# Fitting a minibinder to an HxlR-type protein

A surface that mixes hydrocarbon with charge asks two things of a binder: cover the greasy side chains, and leave the charged ones with a partner or access to water. The HTH hxlR-type domain-containing protein from Sulfolobales posed this problem at a largely helical site, where leucines, isoleucines and aromatic rings lay among arginines and glutamates.

Target sequence: MRVSKSKKPTEICPIVSAIAIIGSEPKLLTIRYLLDGPKRFNELQRLTSLSSKTLSKTLKELENHGIVERKIINSHPIVAVYELTDKGKDLKRVFDELRRWGEKFALTKIAVMNSIRVNQEF

The starting binder had 70 residues and met the site with two helices and their connecting loop.

Starting sequence: HLSLEEQDEAILNLFRFLLVFLDEAMKRGGGVMSKEDRKFFKEGWNKLMDMVKAFQKRAAEEEAEEEEQQ

Predicted complex (target, then binder):
Amino acid sequence: MRVSKSKKPTEICPIVSAIAIIGSEPKLLTIRYLLDGPKRFNELQRLTSLSSKTLSKTLKELENHGIVERKIINSHPIVAVYELTDKGKDLKRVFDELRRWGEKFALTKIAVMNSIRVNQEF
Amino acid sequence: HLSLEEQDEAILNLFRFLLVFLDEAMKRGGGVMSKEDRKFFKEGWNKLMDMVKAFQKRAAEEEAEEEEQQ
Repeated sequence: MRVSKSKKPTEICPIVSAIAIIGSEPKLLTIRYLLDGPKRFNELQRLTSLSSKTLSKTLKELENHGIVERKIINSHPIVAVYELTDKGKDLKRVFDELRRWGEKFALTKIAVMNSIRVNQEF
Repeated sequence: HLSLEEQDEAILNLFRFLLVFLDEAMKRGGGVMSKEDRKFFKEGWNKLMDMVKAFQKRAAEEEAEEEEQQ
């Protein structure tokens, strides 16, 4: 084992690592809406239904991970949008591939969905 | 005791399901999820993160054990 990666010692699944980096439902929601294009803070707040405090924290964390960037598109008045970085767009490709995952797993999706609902009612 | 591979597969299945659910819930709500769908999604995501945290903790423990034995 001469060649080591600079990060995690586990080599099991990059997708698990990506899920961990997302880490929270607010981050996933914010990423999901940004897949549709750049959005202003107030647009994201309306779409996600997150409080101003939670959304601000979420965006800062996504910026720290290099997933989202804030871009000034007008300076008089100041207009800022948030958009996915190239790293964040790579997550889009992962999401798209998971959605395209073979139709033979449609029944599995239904079974997992029902299992989650039953467990959540407890 | 589930292997890391078995835990990884379970995490992927739940994650894939939640992504599909999110897209469908957003379509049903015209781009904004209903309160019911958002609550369900939030609880499902929390469960996914519990599984991910347990997976990462166990993976780190197994790696430490392997290093001690070599």

All structures and binding effects here were computed, and none was measured in an experiment. A script chose the replacements, and each variant was built on and compared with the current lead, the best design up to that point.

## D23A+F40I

The first variant combined D23A in helix 1 with F40I in helix 2, and the predicted effect was negative. Binder Asp23 had formed salt bridges with target Arg32 and Arg99, whereas Phe40 only grazed target Met113 and Arg117. Losing the charge pairing was a plausible cause, but the variant could not be placed reliably, and neither replacement was tested alone. The starting design remained the current lead.

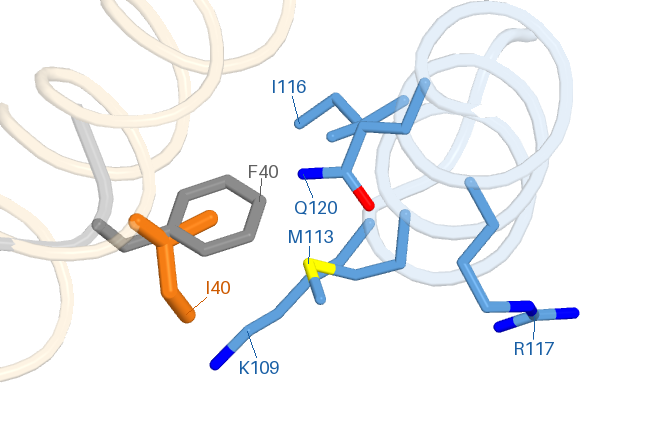
F40I near target Met113 and Arg117, with the old side chain in gray, the new one in orange and target residues in blue. Throughout, dashed lines are the polar contacts of just the one model drawn; the text follows the consensus of the predictions, so the two can differ.

## F40Y+W45T

With F40Y+W45T, both in helix 2, the design was far more likely to bind, by the model. Bulky Trp45 had touched target Ile19, Ile22, Ser24, Glu25 and Leu28; threonine kept only Ser24 and Glu25. Binder Phe15 now reached target Leu28, though it lost Phe95, and binder Met49 gained target Ala20 and Ser24. Tyr40 made no lasting contact. The smaller residue at 45 may have let its neighbors settle against the target. This variant became the current lead.

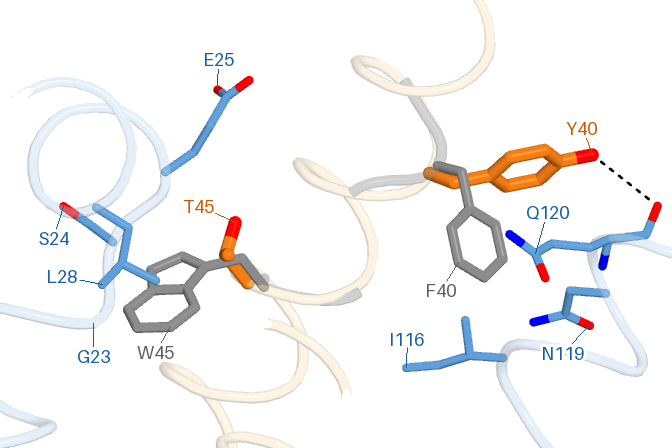
W45T and F40Y, shown with target Ser24, Glu25, Leu28 and Ile116.

## T45M+M49L

The predicted effect of T45M+M49L was strongly negative. In the current lead, these helix 2 positions covered target Ala20, Gly23, Ser24 and Glu25. A longer side chain at 45 or a branched one at 49 might have fitted that stretch poorly, although no dependable pose emerged to show it. Both replacements were discarded.

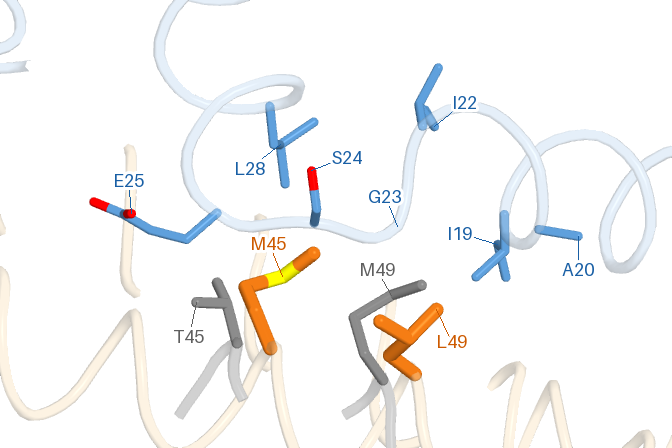
T45M and M49L beside target Ala20, Gly23, Ser24 and Glu25.

## Y40F+E63A

Pairing Y40F with E63A in helix 2 left predicted binding essentially unchanged. Neither original residue had a steady contact; Phe40 now rested against target Met113, and Ala63 brushed target Lys7. The pair was not kept, but the result suggested that the tyrosine hydroxyl had contributed little earlier.

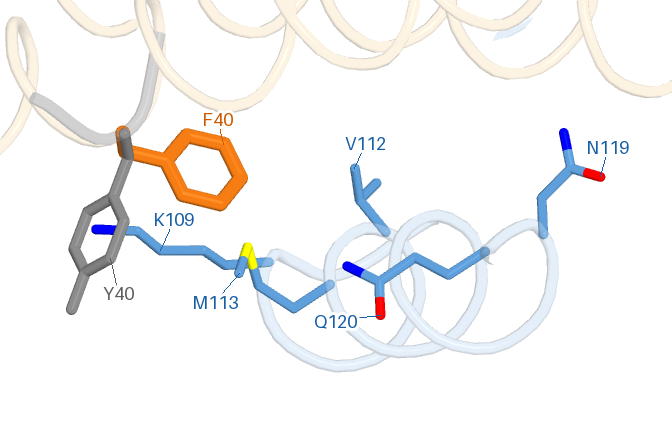
Y40F with target Val112 and Met113.

## N13L+L22Y

Two helix 1 replacements, N13L+L22Y, made the design much less likely to bind, by the model. Asn13 had skimmed target Val112, and Leu22 had leaned on target Arg32. A rigid aromatic ring may have been awkward beside that arginine, but without a trustworthy pose the cause remained unresolved. The current lead stood.

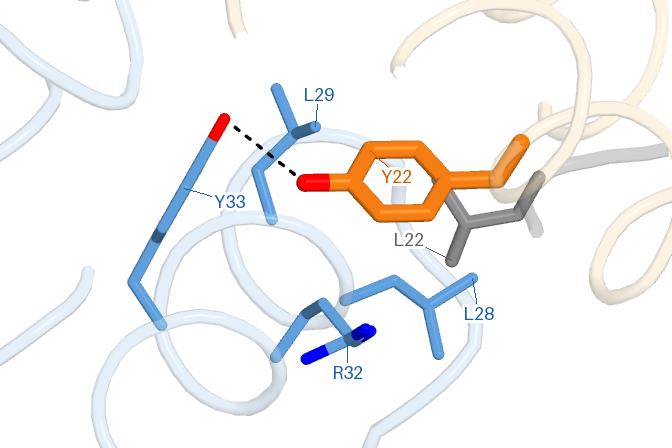
L22Y near target Leu28, Arg32 and Tyr33.

## L19A+V52I

For L19A+V52I, one replacement in each helix, the predicted effect was sharply negative. Leu19 had contacted target Phe95 and Leu98, while alanine reached only Phe95. Ile52 retained valine's contacts with target Val16, Ile19 and Ala20. Thinner hydrophobic coverage at 19 was a reasonable explanation, though crowding at 52 could not be excluded. Neither was carried forward.

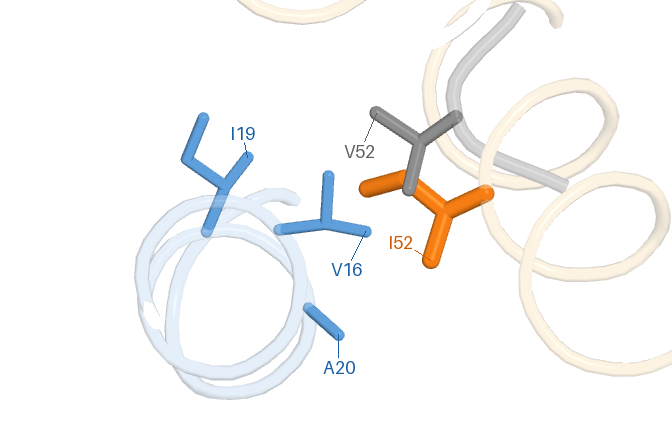
V52I against target Val16, Ile19 and Ala20.

## F17N+Y40F

The model found F17N+Y40F about as likely to bind as the current lead. In helix 1, Phe17 had packed against target Leu107 and Met113; asparagine instead hydrogen-bonded to target Ser115 and the Ala111 backbone. Binder Phe40 picked up target Val112 and Met113. These new interactions may have offset the lost ring, and the current lead stayed in place.

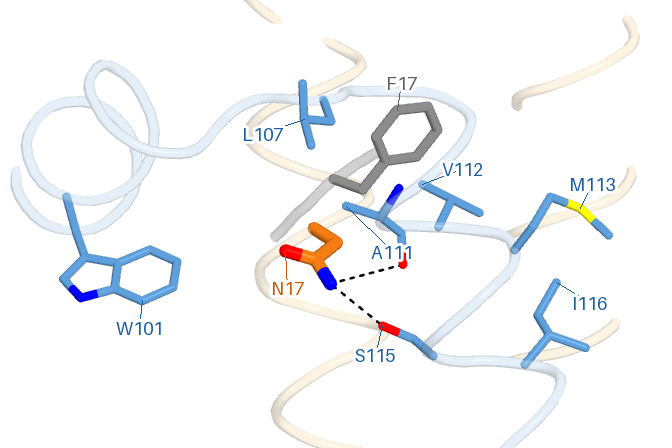
F17N among target Leu107, Ala111, Met113 and Ser115.

## R16A+L22R

R16A+L22R, both in helix 1, had a positive predicted effect. Arg16 had lain against target Leu98 and Trp101, and alanine kept only Trp101. Arg22 preserved leucine's contact with target Arg32 and added a hydrogen bond to the target's Leu28 backbone, perhaps compensating for the nearness of two positive charges. The pose shifted, and binder Thr45 gained a hydrogen bond to the backbone of target Glu25. Both replacements entered the current lead, with their separate contributions unresolved by this variant.

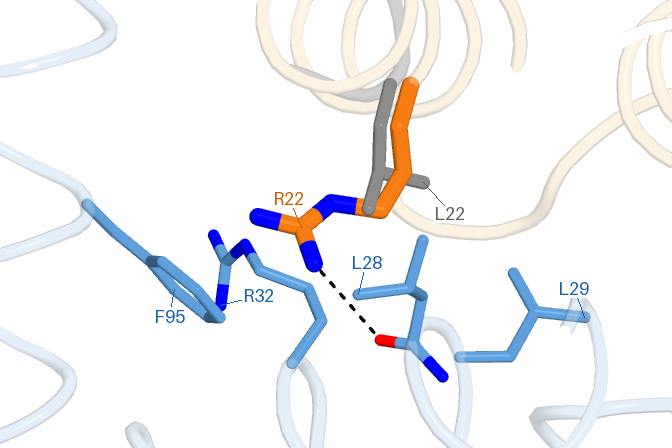
L22R alongside target Leu28 and Arg32.

## V20A

On its own, V20A made binding far less likely in the model. Valine in helix 1 had sat against target Arg99 and Gly102, whereas alanine held no consistent contact. Since glycine has no side chain, valine's branches probably filled space that alanine left open. The current lead kept Val20.

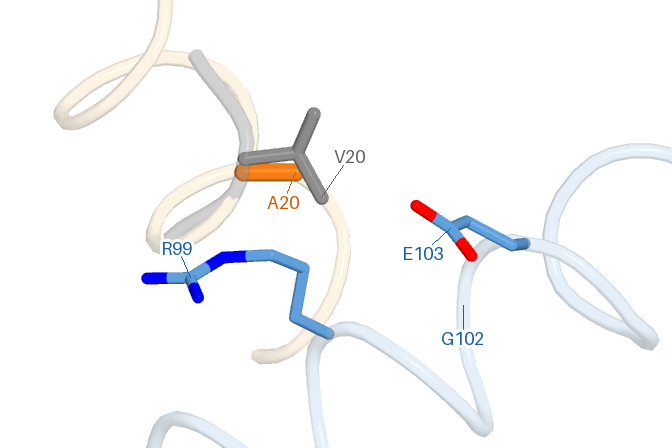
V20A opposite target Arg99, Gly102 and Glu103.

## F55Y

Adding a hydroxyl in helix 2 through F55Y had a neutral predicted effect. Both rings touched target Cys13 and Val16, and tyrosine also reached target Ile12. The extra contact brought no evident advantage, so Phe55 stayed.

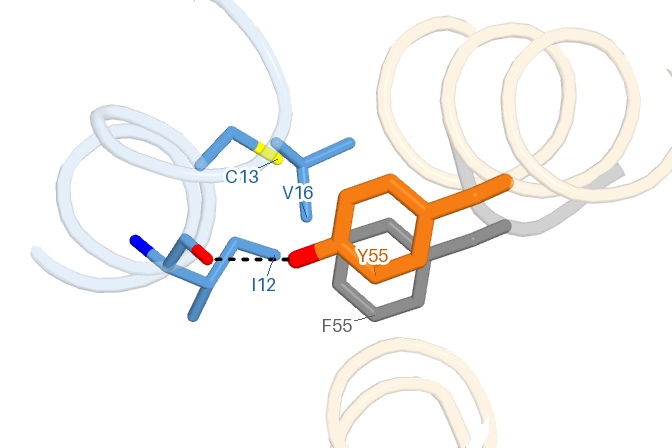
F55Y with target Ile12, Cys13 and Val16.

## M26I

By the model, M26I, late in helix 1, made the design more likely to bind. Methionine had touched target Arg32 and Tyr33, while isoleucine touched only Tyr33. Elsewhere, binder Asn13 gained target Trp101 and Ala106, and binder Val32 gained target Leu47, although binder Leu19 lost target Leu98. The compact, less flexible side chain may have improved the seating of the helix and loop. Ile26 joined the current lead.

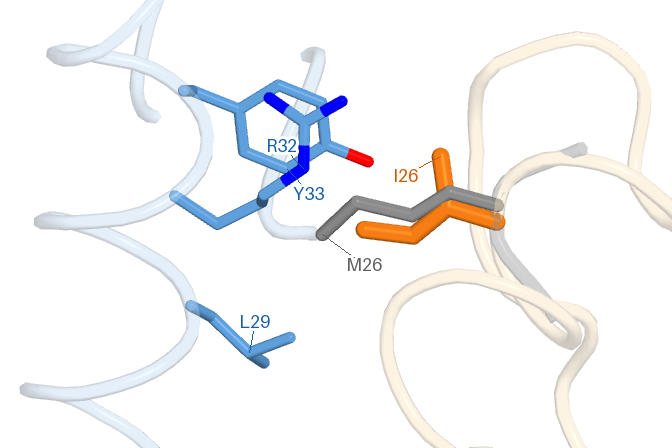
M26I beside target Arg32 and Tyr33.

## D8V+R38Q

Predicted binding held about level with D8V+R38Q. In helix 1, Val8 kept aspartate's contact with target Cys13 and added target Val16. In helix 2, glutamine exchanged Arg38's salt bridge to target Glu25 for a hydrogen bond, and bonded to the backbone of target Thr48 instead of Ser49. The two effects may have been small or may have canceled. Neither replacement was adopted.

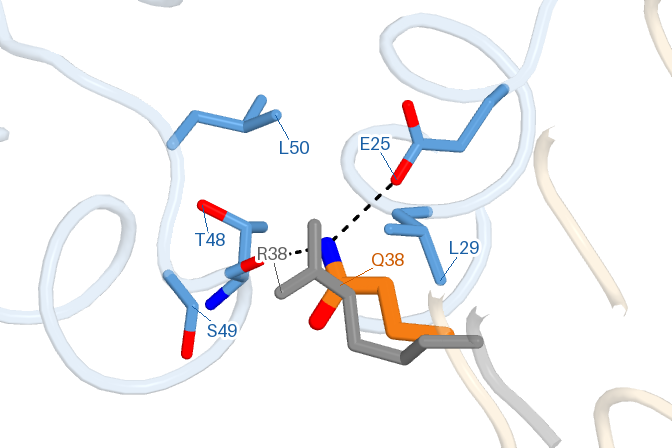
R38Q near target Glu25, Thr48 and Ser49.

## V32W

The loop replacement V32W had a negative predicted effect. Tryptophan kept valine's contact with target Leu47 and extended to Arg46. However, helix 1 lost contacts with target Ala106 and Leu107, along with the salt bridge from binder Glu9 to target Lys109. Accommodating the large ring may have disturbed distant parts of the interface. Val32 was retained.

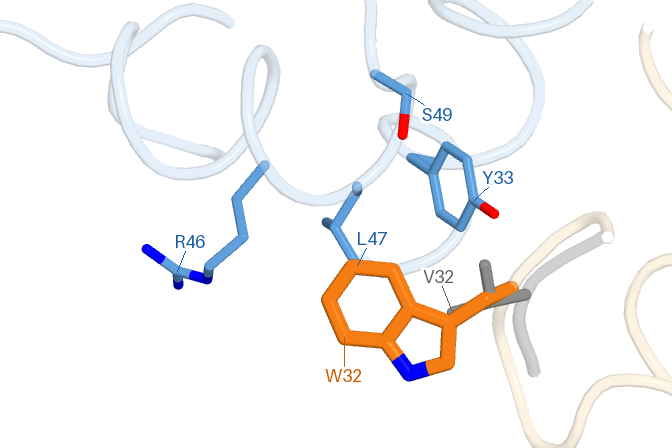
V32W with target Arg46 and Leu47.

## T45E

With T45E, the design became far less likely to bind, by the model. Threonine had nestled against target Ser24 and Glu25 and hydrogen-bonded to the latter's backbone. Glutamate would bring extra length and a negative charge next to an acidic residue, but that explanation remained an inference because the variant had no reliable pose. Thr45 stayed.

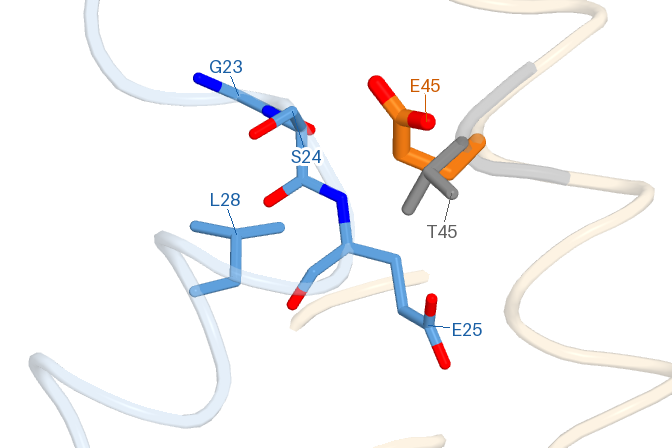
T45E next to target Ser24 and Glu25.

## A16R

Restoring arginine with A16R gave a negative predicted effect. Alanine now touched target Leu98, and arginine added Trp101. Yet binder Asn13 lost target Trp101 and Ala106, and binder Glu9 lost its salt bridge to target Lys109. The long, charged side chain seemed to interfere with its neighbors' contacts. This single reversal supported Ala16, which was kept.

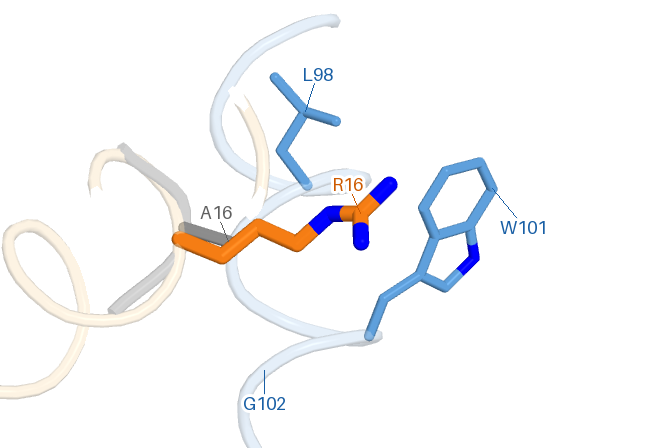
A16R facing target Leu98 and Trp101.

## Y40Q

Y40Q made no appreciable difference to predicted binding. Tyrosine had only brushed target Ile116, and glutamine found no steady partner. The salt bridge from binder Glu9 to target Lys109 disappeared here too, suggesting that its loss alone did not explain the earlier setbacks. Tyr40 remained.

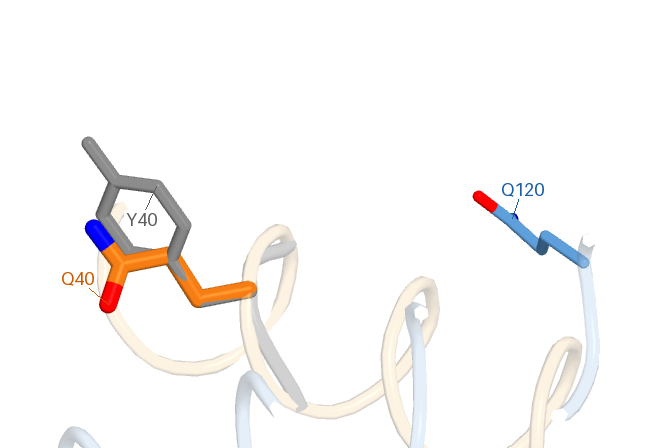
Y40Q with target Gln120.

## The design with R16A+L22R+M26I+F40Y+W45T

The best design overall carried these five replacements. By the model, it was far more likely to bind than the start, and its interface was predicted with confidence.

Final sequence: HLSLEEQDEAILNLFAFLLVFRDEAIKRGGGVMSKEDRKYFKEGTNKLMDMVKAFQKRAAEEEAEEEEQQ

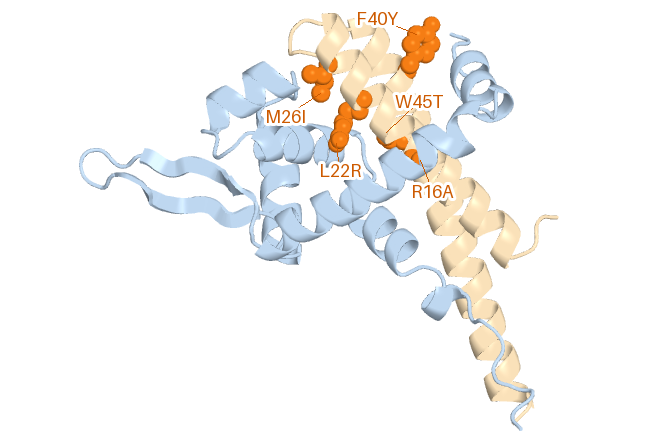
The whole final complex, with the target in pale blue, the binder in pale orange and side chains that differ from the start as orange spheres.

## What this target wants from a binder

The predictions favored a hydrophobic face on both helices. Binder Phe15, Leu19 and Val20 covered the target's Phe95 to Arg99 stretch, while binder Leu48, Met49 and Val52 lay along target Val16 to Gly23. Salt bridges joined binder Asp23 to target Arg32 and Arg99, and binder Arg38 to target Glu25. Of these binder positions, only 20 was tested alone.

Compact side chains were favored at several binder positions: alanine at 16, isoleucine at 26, valine in the loop at 32, and small, uncharged threonine at 45. Arg22 offered a backbone hydrogen bond, though its own benefit was never isolated. Position 40 tolerated aromatic or polar residues, and 55 accepted either ring tried.

The predictions argued against shrinking Val20, restoring Arg16, or placing tryptophan at 32 or glutamate at 45. Paired replacements also suggested caution about bulk at 45, tyrosine at 22, and trimming Leu19 or Asp23.